The starting design is a nanobody against a SmpA/OmlA domain-containing lipoprotein. It lays CDR3 along the target's strands, while its framework and CDR2 gather around one target arginine. All structures and binding outcomes here are computed predictions, and none is an experimental measurement.

Target sequence: MLSRCDLIKGAAVALLILSTQGAWAQETKMNLFKIVTIKDEIVVGLSAEELQALGGNDASAVAHALAQKGDLSVWQYNVHRGPNGELQQAPTAKIGLLASASLRVEPYTTPYKIVPHP

Starting nanobody, numbered sequentially rather than by an antibody scheme: QVQLVESGGGLVQSGDSLRLSCTASGRSVEGYNFGWYRQAPGKRRELVADIESPTNLYYADSVKGRFTISRDNTKDTVYLQMNSLKPEDTAVYYCNAFHQSTGKDYWGKGTQVTVSS

The two are predicted to dock like this:
């Protein structure tokens, strides 16, 4: 739903080509996933748009896209201190995930504030 | 499970330096960040410094410029170099390790630092 401003009625009539509408950036919601391997587990984050581009909205979409493409470039999300000293889950590095039979993608819920990636 | 053992505490005079060490053992410590906290009698435990990487450090305002945190992953050891010590720095100092991805943490038993005037 777009916000609307009142139109000002003026004496001048102009034919304007109204390029359509400002697409306002929506609140970016980051979805976190735990990537579990034999050696380790890491957390990554994808926006709803990024998930949609992978063909879904959940961990299954990430896993399927990874298997199909062989690799994915995603943001790793670590726990570290923000500027105010409070812990937050934030983007640390953009990394390459490689498909592997032993790799699992699970949804992840963090107790910390999530910072959107660039 | 990560086990943490602090050492290097003691009694020193105002203006002196001390170096605390915290050695981690047990499971692999790869993927963990480290920090130092302190607790003076009758006060809440407070963060002193933590280290994610050599280029990502945090210091409490009360210790900036005097304390330096560092980490040697080949020895699974974290250090706190404390210079220009003041009586206000008197506390039990605790090592903390927490997992980079989830924040699950472990604590040492602490080492006493006492700074006399």
């Amino acid at each position: 739903m777009l916000s609307r401003c009142d139109l000002i009625k003026g004496a001048a009539v102009a034919l304007l080509i109204l390029s359509t509408q400002g697409a306002w950036a929506q609140e970016t919601k980051m979805n976190l996933f735990k990537i579990v391997t034999i050696k380790d587990e890491i957390v990554v984050g994808l926006s709803a748009e990024e998930l949609q581009a992978l063909g879904g909205n959940d961990a299954s979409a990430v896993a399927h896209a990874l298997a199909q493409k062989g690799d994915l470039s995603v943001w790793q999300y670590n726990v570290h201190r923000g500027p105010n000293g409070e812990l937050q889950q934030a983007p640390t590095a953009k990394i390459g995930l490689l498909a592997s039979a032993s790799l699992r993608v699970e949804p992840y819920t963090t107790p910390y504030k999530i910072v959107p990636h660039p | 499970q990560v086990q943490l053992v602090e050492s290097g505490g003691g009694l020193v005079q105002s203006g002196d330096s001390l170096r605390l060490s915290c050695t981690a053992s047990g499971r692999s410590v790869e993927g963990y960040n480290f920090g130092w906290y302190r607790q003076a009698p009758g006060k809440r435990r407070e963060l002193v410094a933590d280290i994610e990487s050599p280029t990502n450090l945090y210091y409490a305002d009360s210790v900036k410029g005097r304390f330096t945190i560092s980490r040697d992953n080949t020895k699974d050891t974290v250090y706190l170099q404390m210079n220009s010590l003041k009586p206000e720095d008197t506390a039990v100092y605790y090592c903390n390790a927490f997992h980079q991805s989830t924040g699950k943490d472990y604590w040492g038993k602490g080492t006493q630092v006492t700074v006399s005037s």

That arginine, Arg81, forms a salt bridge with the binder's Asp50, hydrogen-bonds to Tyr37 and rests against Leu47 and Tyr58. In CDR3, Phe98 lies on the target's Val79, and Gln100 pairs backbone to backbone with the same valine. The binder's Ser101 sits against target Ile42 and Val43, with a backbone hydrogen bond to Gln89, and its Thr102 leans on target Tyr108. This design is the initial parent sequence, and each variant is compared with the parent of the moment.

The variant with E52R and S101G scores far below the parent sequence, and no reliable pose emerges. The binder's Glu52 only grazes target His80. Arginine there may bring positive charge too near the target's Arg81, while glycine removes the side chain resting on Ile42 and Val43. Either could be responsible.

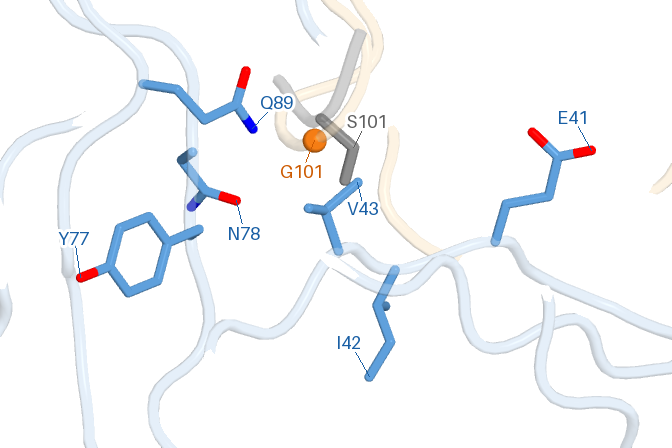
S101G, with the old side chain in gray, the new residue in orange and target residues, including Ile42, Val43 and Gln89, in blue. Each close-up shows one of several predicted models, with close polar atoms joined by dashes; the text counts only contacts that most of the models share.

Together, T102V and G103L score about level with the parent and are not kept. Valine lies against target Lys34 and Tyr108, and leucine reaches Pro111 and Tyr112. The pose shifts, however, and target Arg81 loses its hydrogen bond and packing with binder Tyr37, Leu47 and Asp50, which may offset the gains.

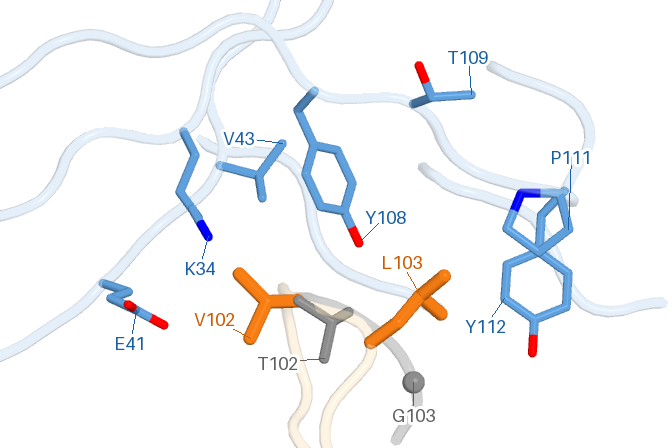
T102V and G103L with target Lys34, Tyr108, Pro111 and Tyr112.

S101N alone scores below the parent. The model cannot place this variant with confidence, but the longer amide plausibly fits poorly where serine nestles against target Ile42 and Val43.

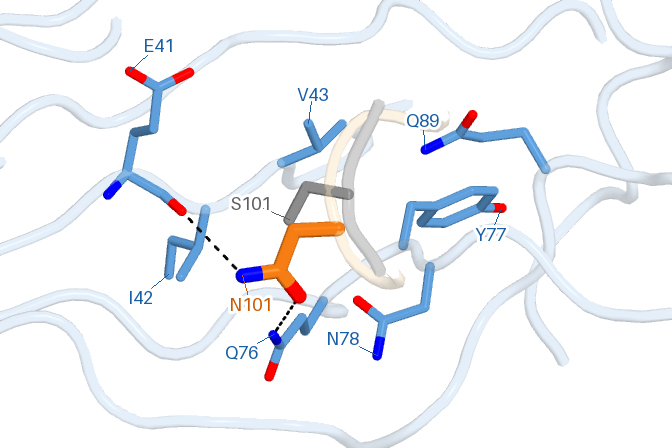
S101N with target Ile42, Val43 and Gln89.

T102I leaves the score essentially unchanged, so the parent stays. Where threonine leans on target Tyr108, isoleucine makes a backbone hydrogen bond to it and packs on Glu41. Again the pose moves and contacts around target Arg81 are lost, suggesting a trade between the two ends of the interface.

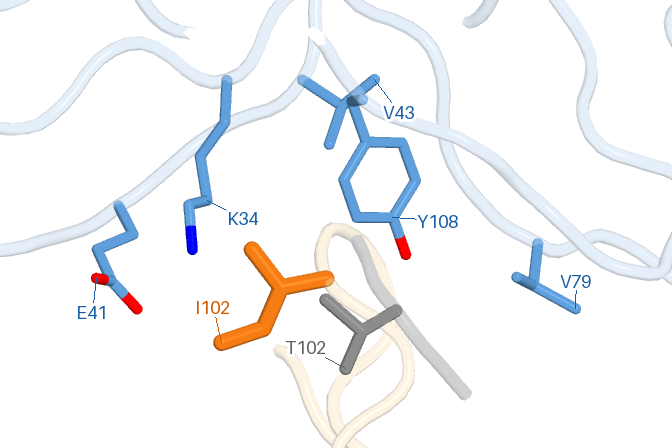
T102I with target Glu41, Val43 and Tyr108.

Combining N33F, D50G, S101A and T102R puts the score far below the parent's, with no dependable pose. Glycine at binder position 50 cannot form the salt bridge to target Arg81, a plausible cost, although the other substitutions may contribute.

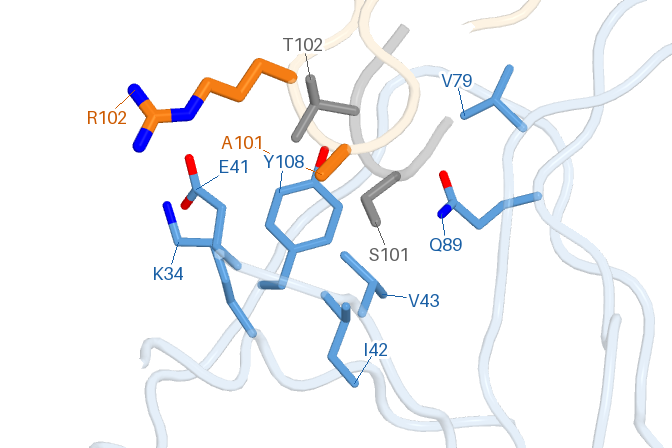
S101A and T102R, laid onto the earlier design's pose, with target Glu41, Ile42, Val43 and Tyr108.

With Q100M, the design scores below the parent and its placement becomes uncertain. Methionine could in principle keep the backbone pairing with target Val79, so the existing contacts do not explain the drop. Glutamine's polar tip may matter.

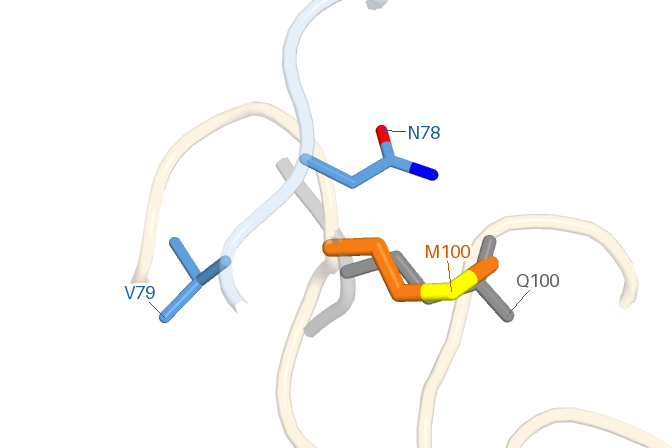
Q100M with target Asn78 and Val79.

The pair S101F and G103D scores far below the parent, again without a trustworthy pose. A ring replaces the small serine beside target Ile42 and Val43, and an acid replaces a glycine near Val79 and Tyr112. Crowding and poorly accommodated charge are both possible causes.

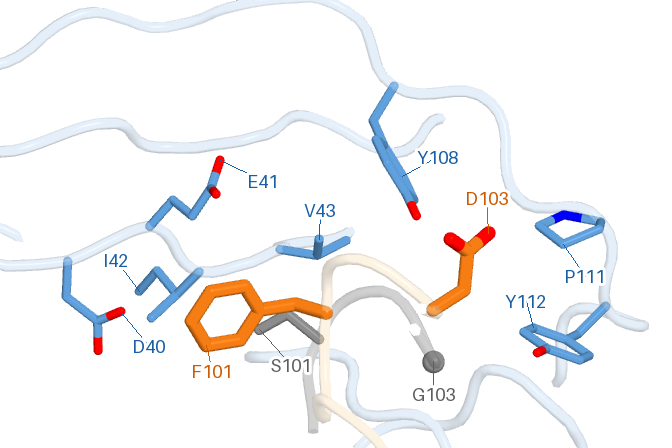
S101F and G103D, laid onto the earlier design's pose, with target Glu41, Ile42, Val43 and Tyr112.

D105M scores far above the parent and becomes the new parent sequence. The aspartate has no lasting target contact, whereas methionine brushes target Leu87 and Tyr112, and the backbone of binder Gly103 gains a hydrogen bond to Tyr112. Such light contact hardly accounts for so large a change. Removing a charge beside this nonpolar patch may help CDR3 settle.

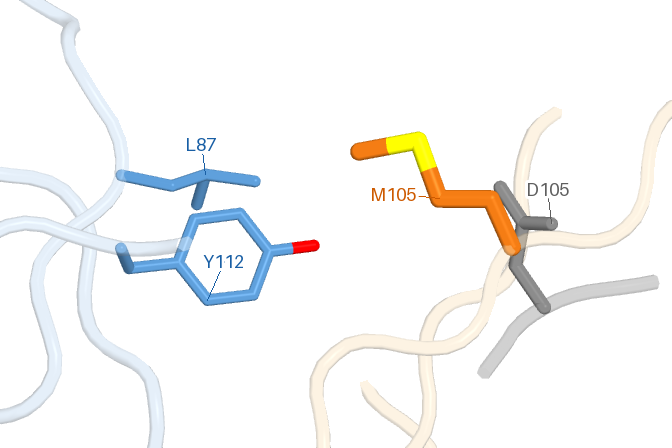
D105M with target Leu87 and Tyr112.

Adding F98I and T102I scores above that parent, and both are carried forward. Phe98 touches target Val79 and Leu87 in the parent, and the smaller isoleucine retains only Leu87. Ile102 keeps the packing on target Tyr108 and adds a backbone hydrogen bond to it. T102I was neutral in the starting design, so the gain could come from F98I, the pairing or the changed background.

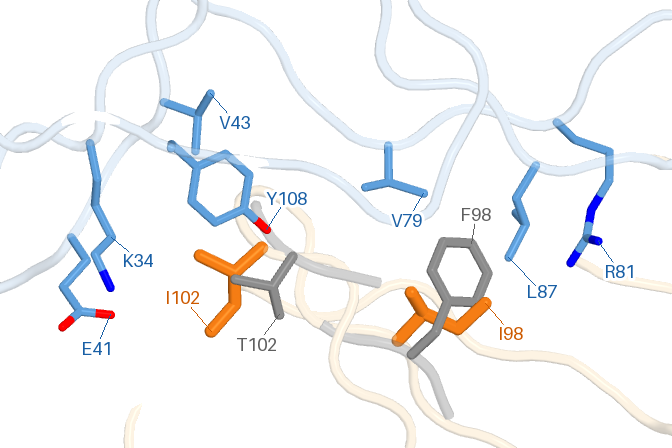
F98I and T102I with target Val79, Leu87 and Tyr108.

Y58F with Q100L scores below the parent. Phenylalanine keeps tyrosine's contacts with target Arg81, Asn84 and Gly85, and leucine preserves the pairing with Val79 while touching Asn78. Binder Glu52 slips off target His80, but the contacts otherwise explain little. Both substitutions remove polar groups, which may be the cost.

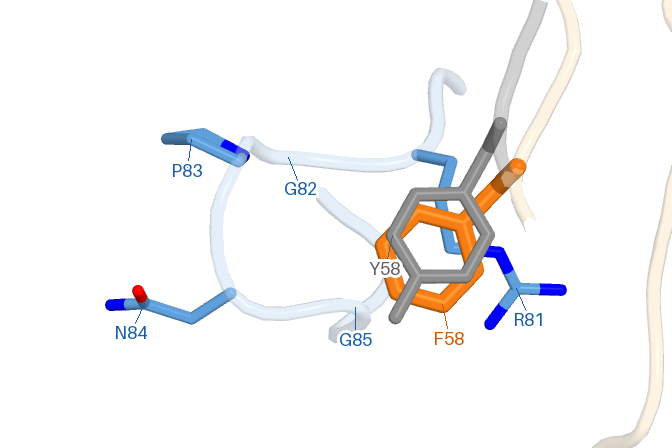
Y58F with target Arg81, Asn84 and Gly85.

A variant carrying S101F and G103R scores far below the parent and has no convincing pose. In the parent, Ser101 rests on target Ile42 and the Gly103 backbone bonds to Tyr112. Two bulky replacements so close together may keep the loop from seating.

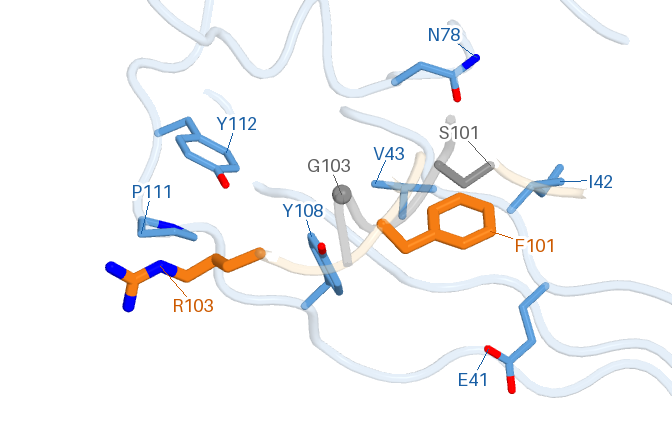
S101F and G103R with target Ile42, Tyr108 and Tyr112.

G31N, N33L, T55G and H99S together score above the parent and form the new parent sequence. Binder positions 31 and 55 make no steady contact before or after. Leu33 skims target Arg81 and Leu87 where asparagine skimmed Val79, and Ser99 gives up histidine's faint contacts with Glu41 and Val79.

The larger changes are in neighboring binder residues. Ile98 now packs on target Val79, the Gln100 side chain bonds to that valine's backbone, and Ser101 trades its bond to Gln89 for backbone pairing with Val43. CDR3 seems to sit more snugly along the strands, though no single substitution can be credited.

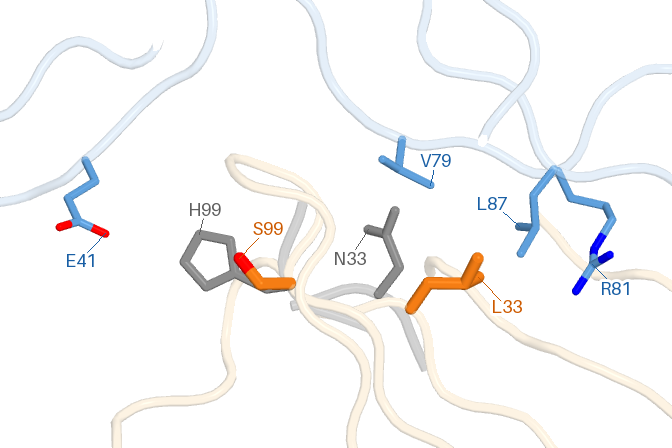
N33L and H99S with target Glu41, Val79, Arg81 and Leu87.

L33Y scores below this parent. The tyrosine only grazes target Asn78, Val79 and His80, yet binder Tyr37 loses its bond to Arg81, and the newly gained contacts of Ile98 and Gln100 with Val79 disappear. The ring probably nudges its neighbors out of position.

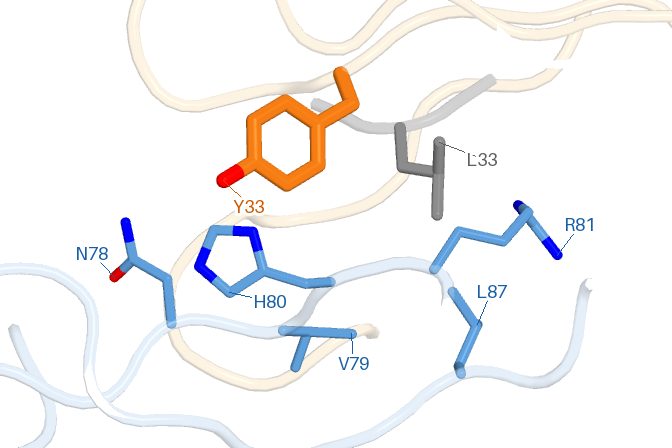
L33Y with target Asn78, Val79, His80 and Arg81.

Introducing Q100F and G103F also scores below the parent. Phe100 keeps the backbone pairing but cannot make glutamine's side-chain hydrogen bonds to target Val79 and His80. Phe103 packs on target Pro111 and Tyr112, while binder Ser101 loses its pairing with Val43. The added nonpolar contact apparently does not repay the lost bonds.

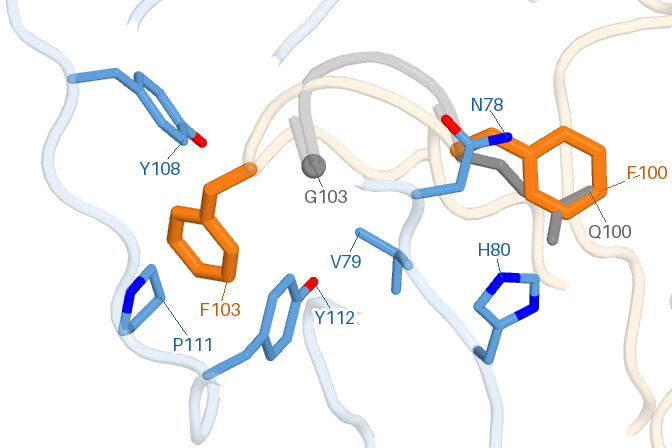
Q100F and G103F with target Val79, His80, Pro111 and Tyr112.

The set D50S, Y58V, I102V and G103Y scores below the parent. Ser50 offers target Arg81 a hydrogen bond in place of a salt bridge, and Val58 no longer reaches Gly85. Val102 moves from target Glu41, Ile42 and Val43 toward Lys34 and Tyr108. Tyr103 lies on target Pro111 and Tyr112, and binder Met105 loses its contact with the latter, so both ends of the interface may suffer.

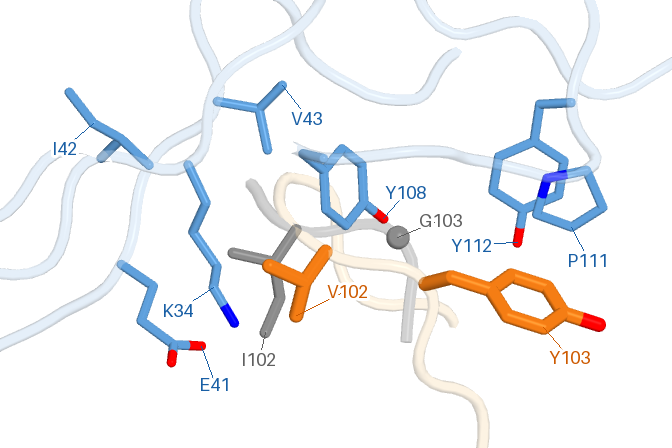
I102V and G103Y with target Lys34, Val43, Tyr108 and Tyr112.

With E30S, I98L, G103A and M105E, the score falls far below the parent's. Binder position 30 stays clear of the target, Leu98 exchanges target Leu87 for Tyr112, and Ala103 touches Tyr112 without glycine's hydrogen bond. Glu105 loses methionine's packing on that ring, and contacts around target Arg81 thin out. The return of an acid at 105 is a likely contributor, given the effect of D105M.

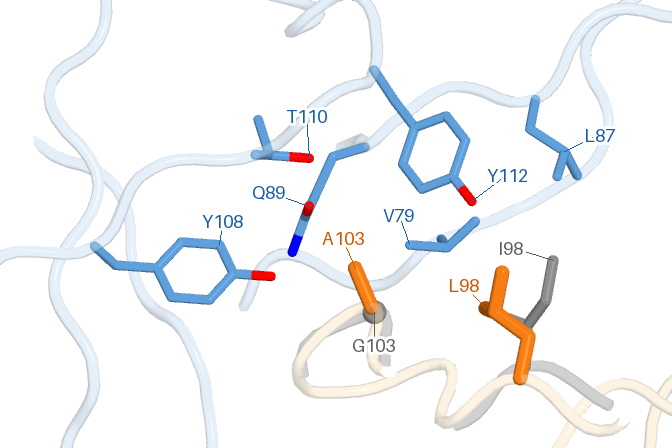
I98L and G103A with target Val79, Leu87 and Tyr112.

D50Y, Y58W, S101F and I102L jointly score below the parent. Tyr50 packs on target Arg81 without a salt bridge, and Trp58 only skims the loop beyond it. Phe101 finds room against target Ile42 and Asn78 but loses serine's bonds to the Glu41 and Val43 backbones, while Leu102 leaves Ile42 and Val43 for Lys34 and Tyr108. Bulk appears a poor substitute for these polar contacts.

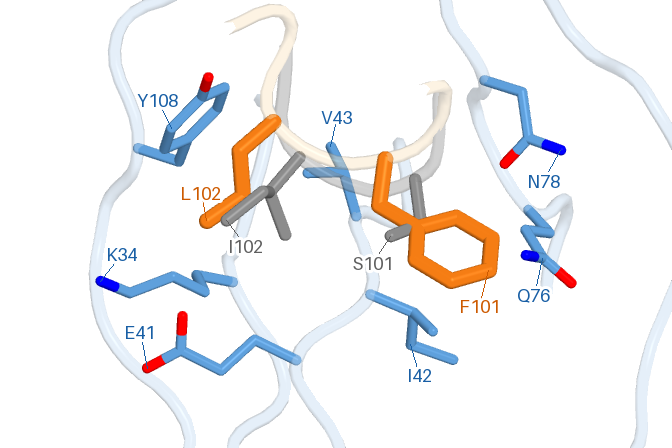
S101F and I102L with target Glu41, Ile42, Val43, Asn78 and Tyr108.

The variant with Y58R and S101N scores below the parent. Arg58 places a positive charge beside target Arg81, where tyrosine supplies a neutral ring. Asn101 makes only glancing contacts in place of serine's hydrogen bonds to target Glu41 and Val43. Repulsion and poor fit could both contribute, the latter consistent with S101N alone.

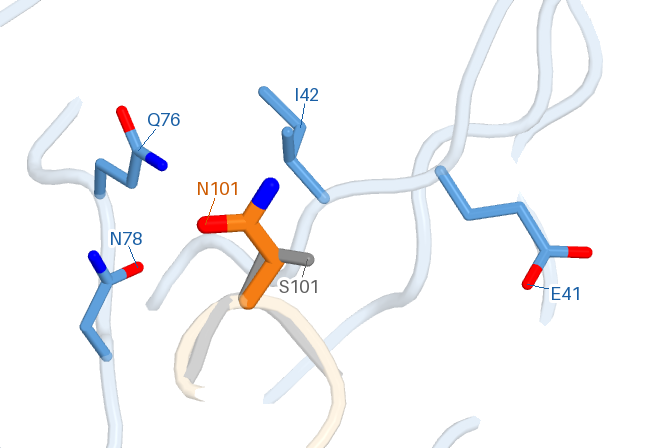
S101N with target Glu41, Ile42, Gln76 and Asn78.

Y58S, Q100K, S101L and G103L score far below the parent, and no firm pose is found. They remove the ring beside target Arg81, the amide that bonds to Val79 and His80, and two small CDR3 residues, so the loss cannot be traced to one position.

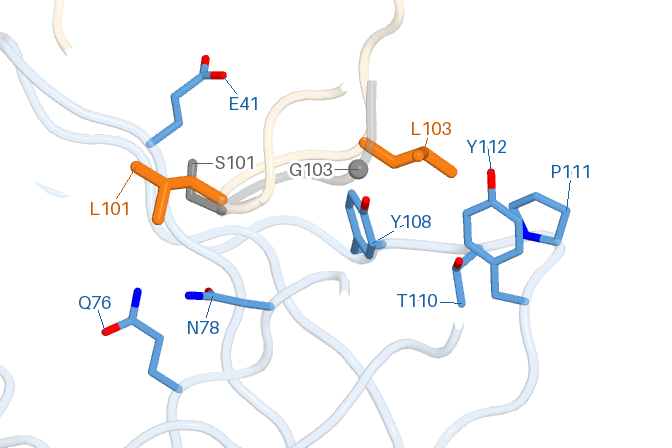
S101L and G103L with target Glu41, Asn78, Tyr108 and Tyr112.

The best design carries G31N, N33L, T55G, F98I, H99S, T102I and D105M. It scores far above the start, and its interface is predicted with confidence.

Final sequence: QVQLVESGGGLVQSGDSLRLSCTASGRSVENYLFGWYRQAPGKRRELVADIESPGNLYYADSVKGRFTISRDNTKDTVYLQMNSLKPEDTAVYYCNAISQSIGKMYWGKGTQVTVSS

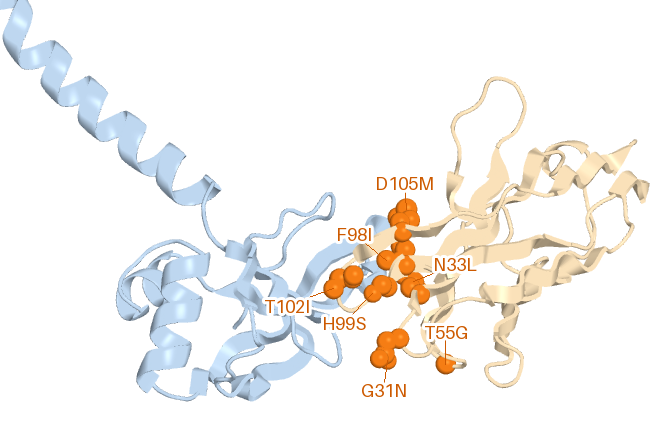
The final complex, with the target in pale blue, the binder in pale orange and side chains that differ from the start as orange spheres.

The predictions favor a binder that holds target Arg81 and the neighboring strands at once. Around the arginine, they favor aspartate at binder position 50 for the salt bridge, supported by Tyr37, Leu47 and Tyr58, with Glu52 bonding to target His80. Along the strands, they favor polar Gln100 against target Val79 and His80, and small Ser101 against Glu41, Ile42 and Val43.

Moderate nonpolar side chains suit the flanks: Ile98 on target Val79 and Leu87, Ile102 on Glu41 through Val43, and Met105 on Tyr112. Methionine in place of aspartate at 105 is the clearest individual gain. Glycine at binder position 103 bonds to Tyr112 through its backbone, and no variant with a larger residue there scores higher.

The predictions argue against an acid at binder position 105, tyrosine at 33, and replacing Gln100 or Ser101. Removing the Asp50 salt bridge or adding positive charge near target Arg81 also looks unfavorable, though that evidence comes only from combined substitutions.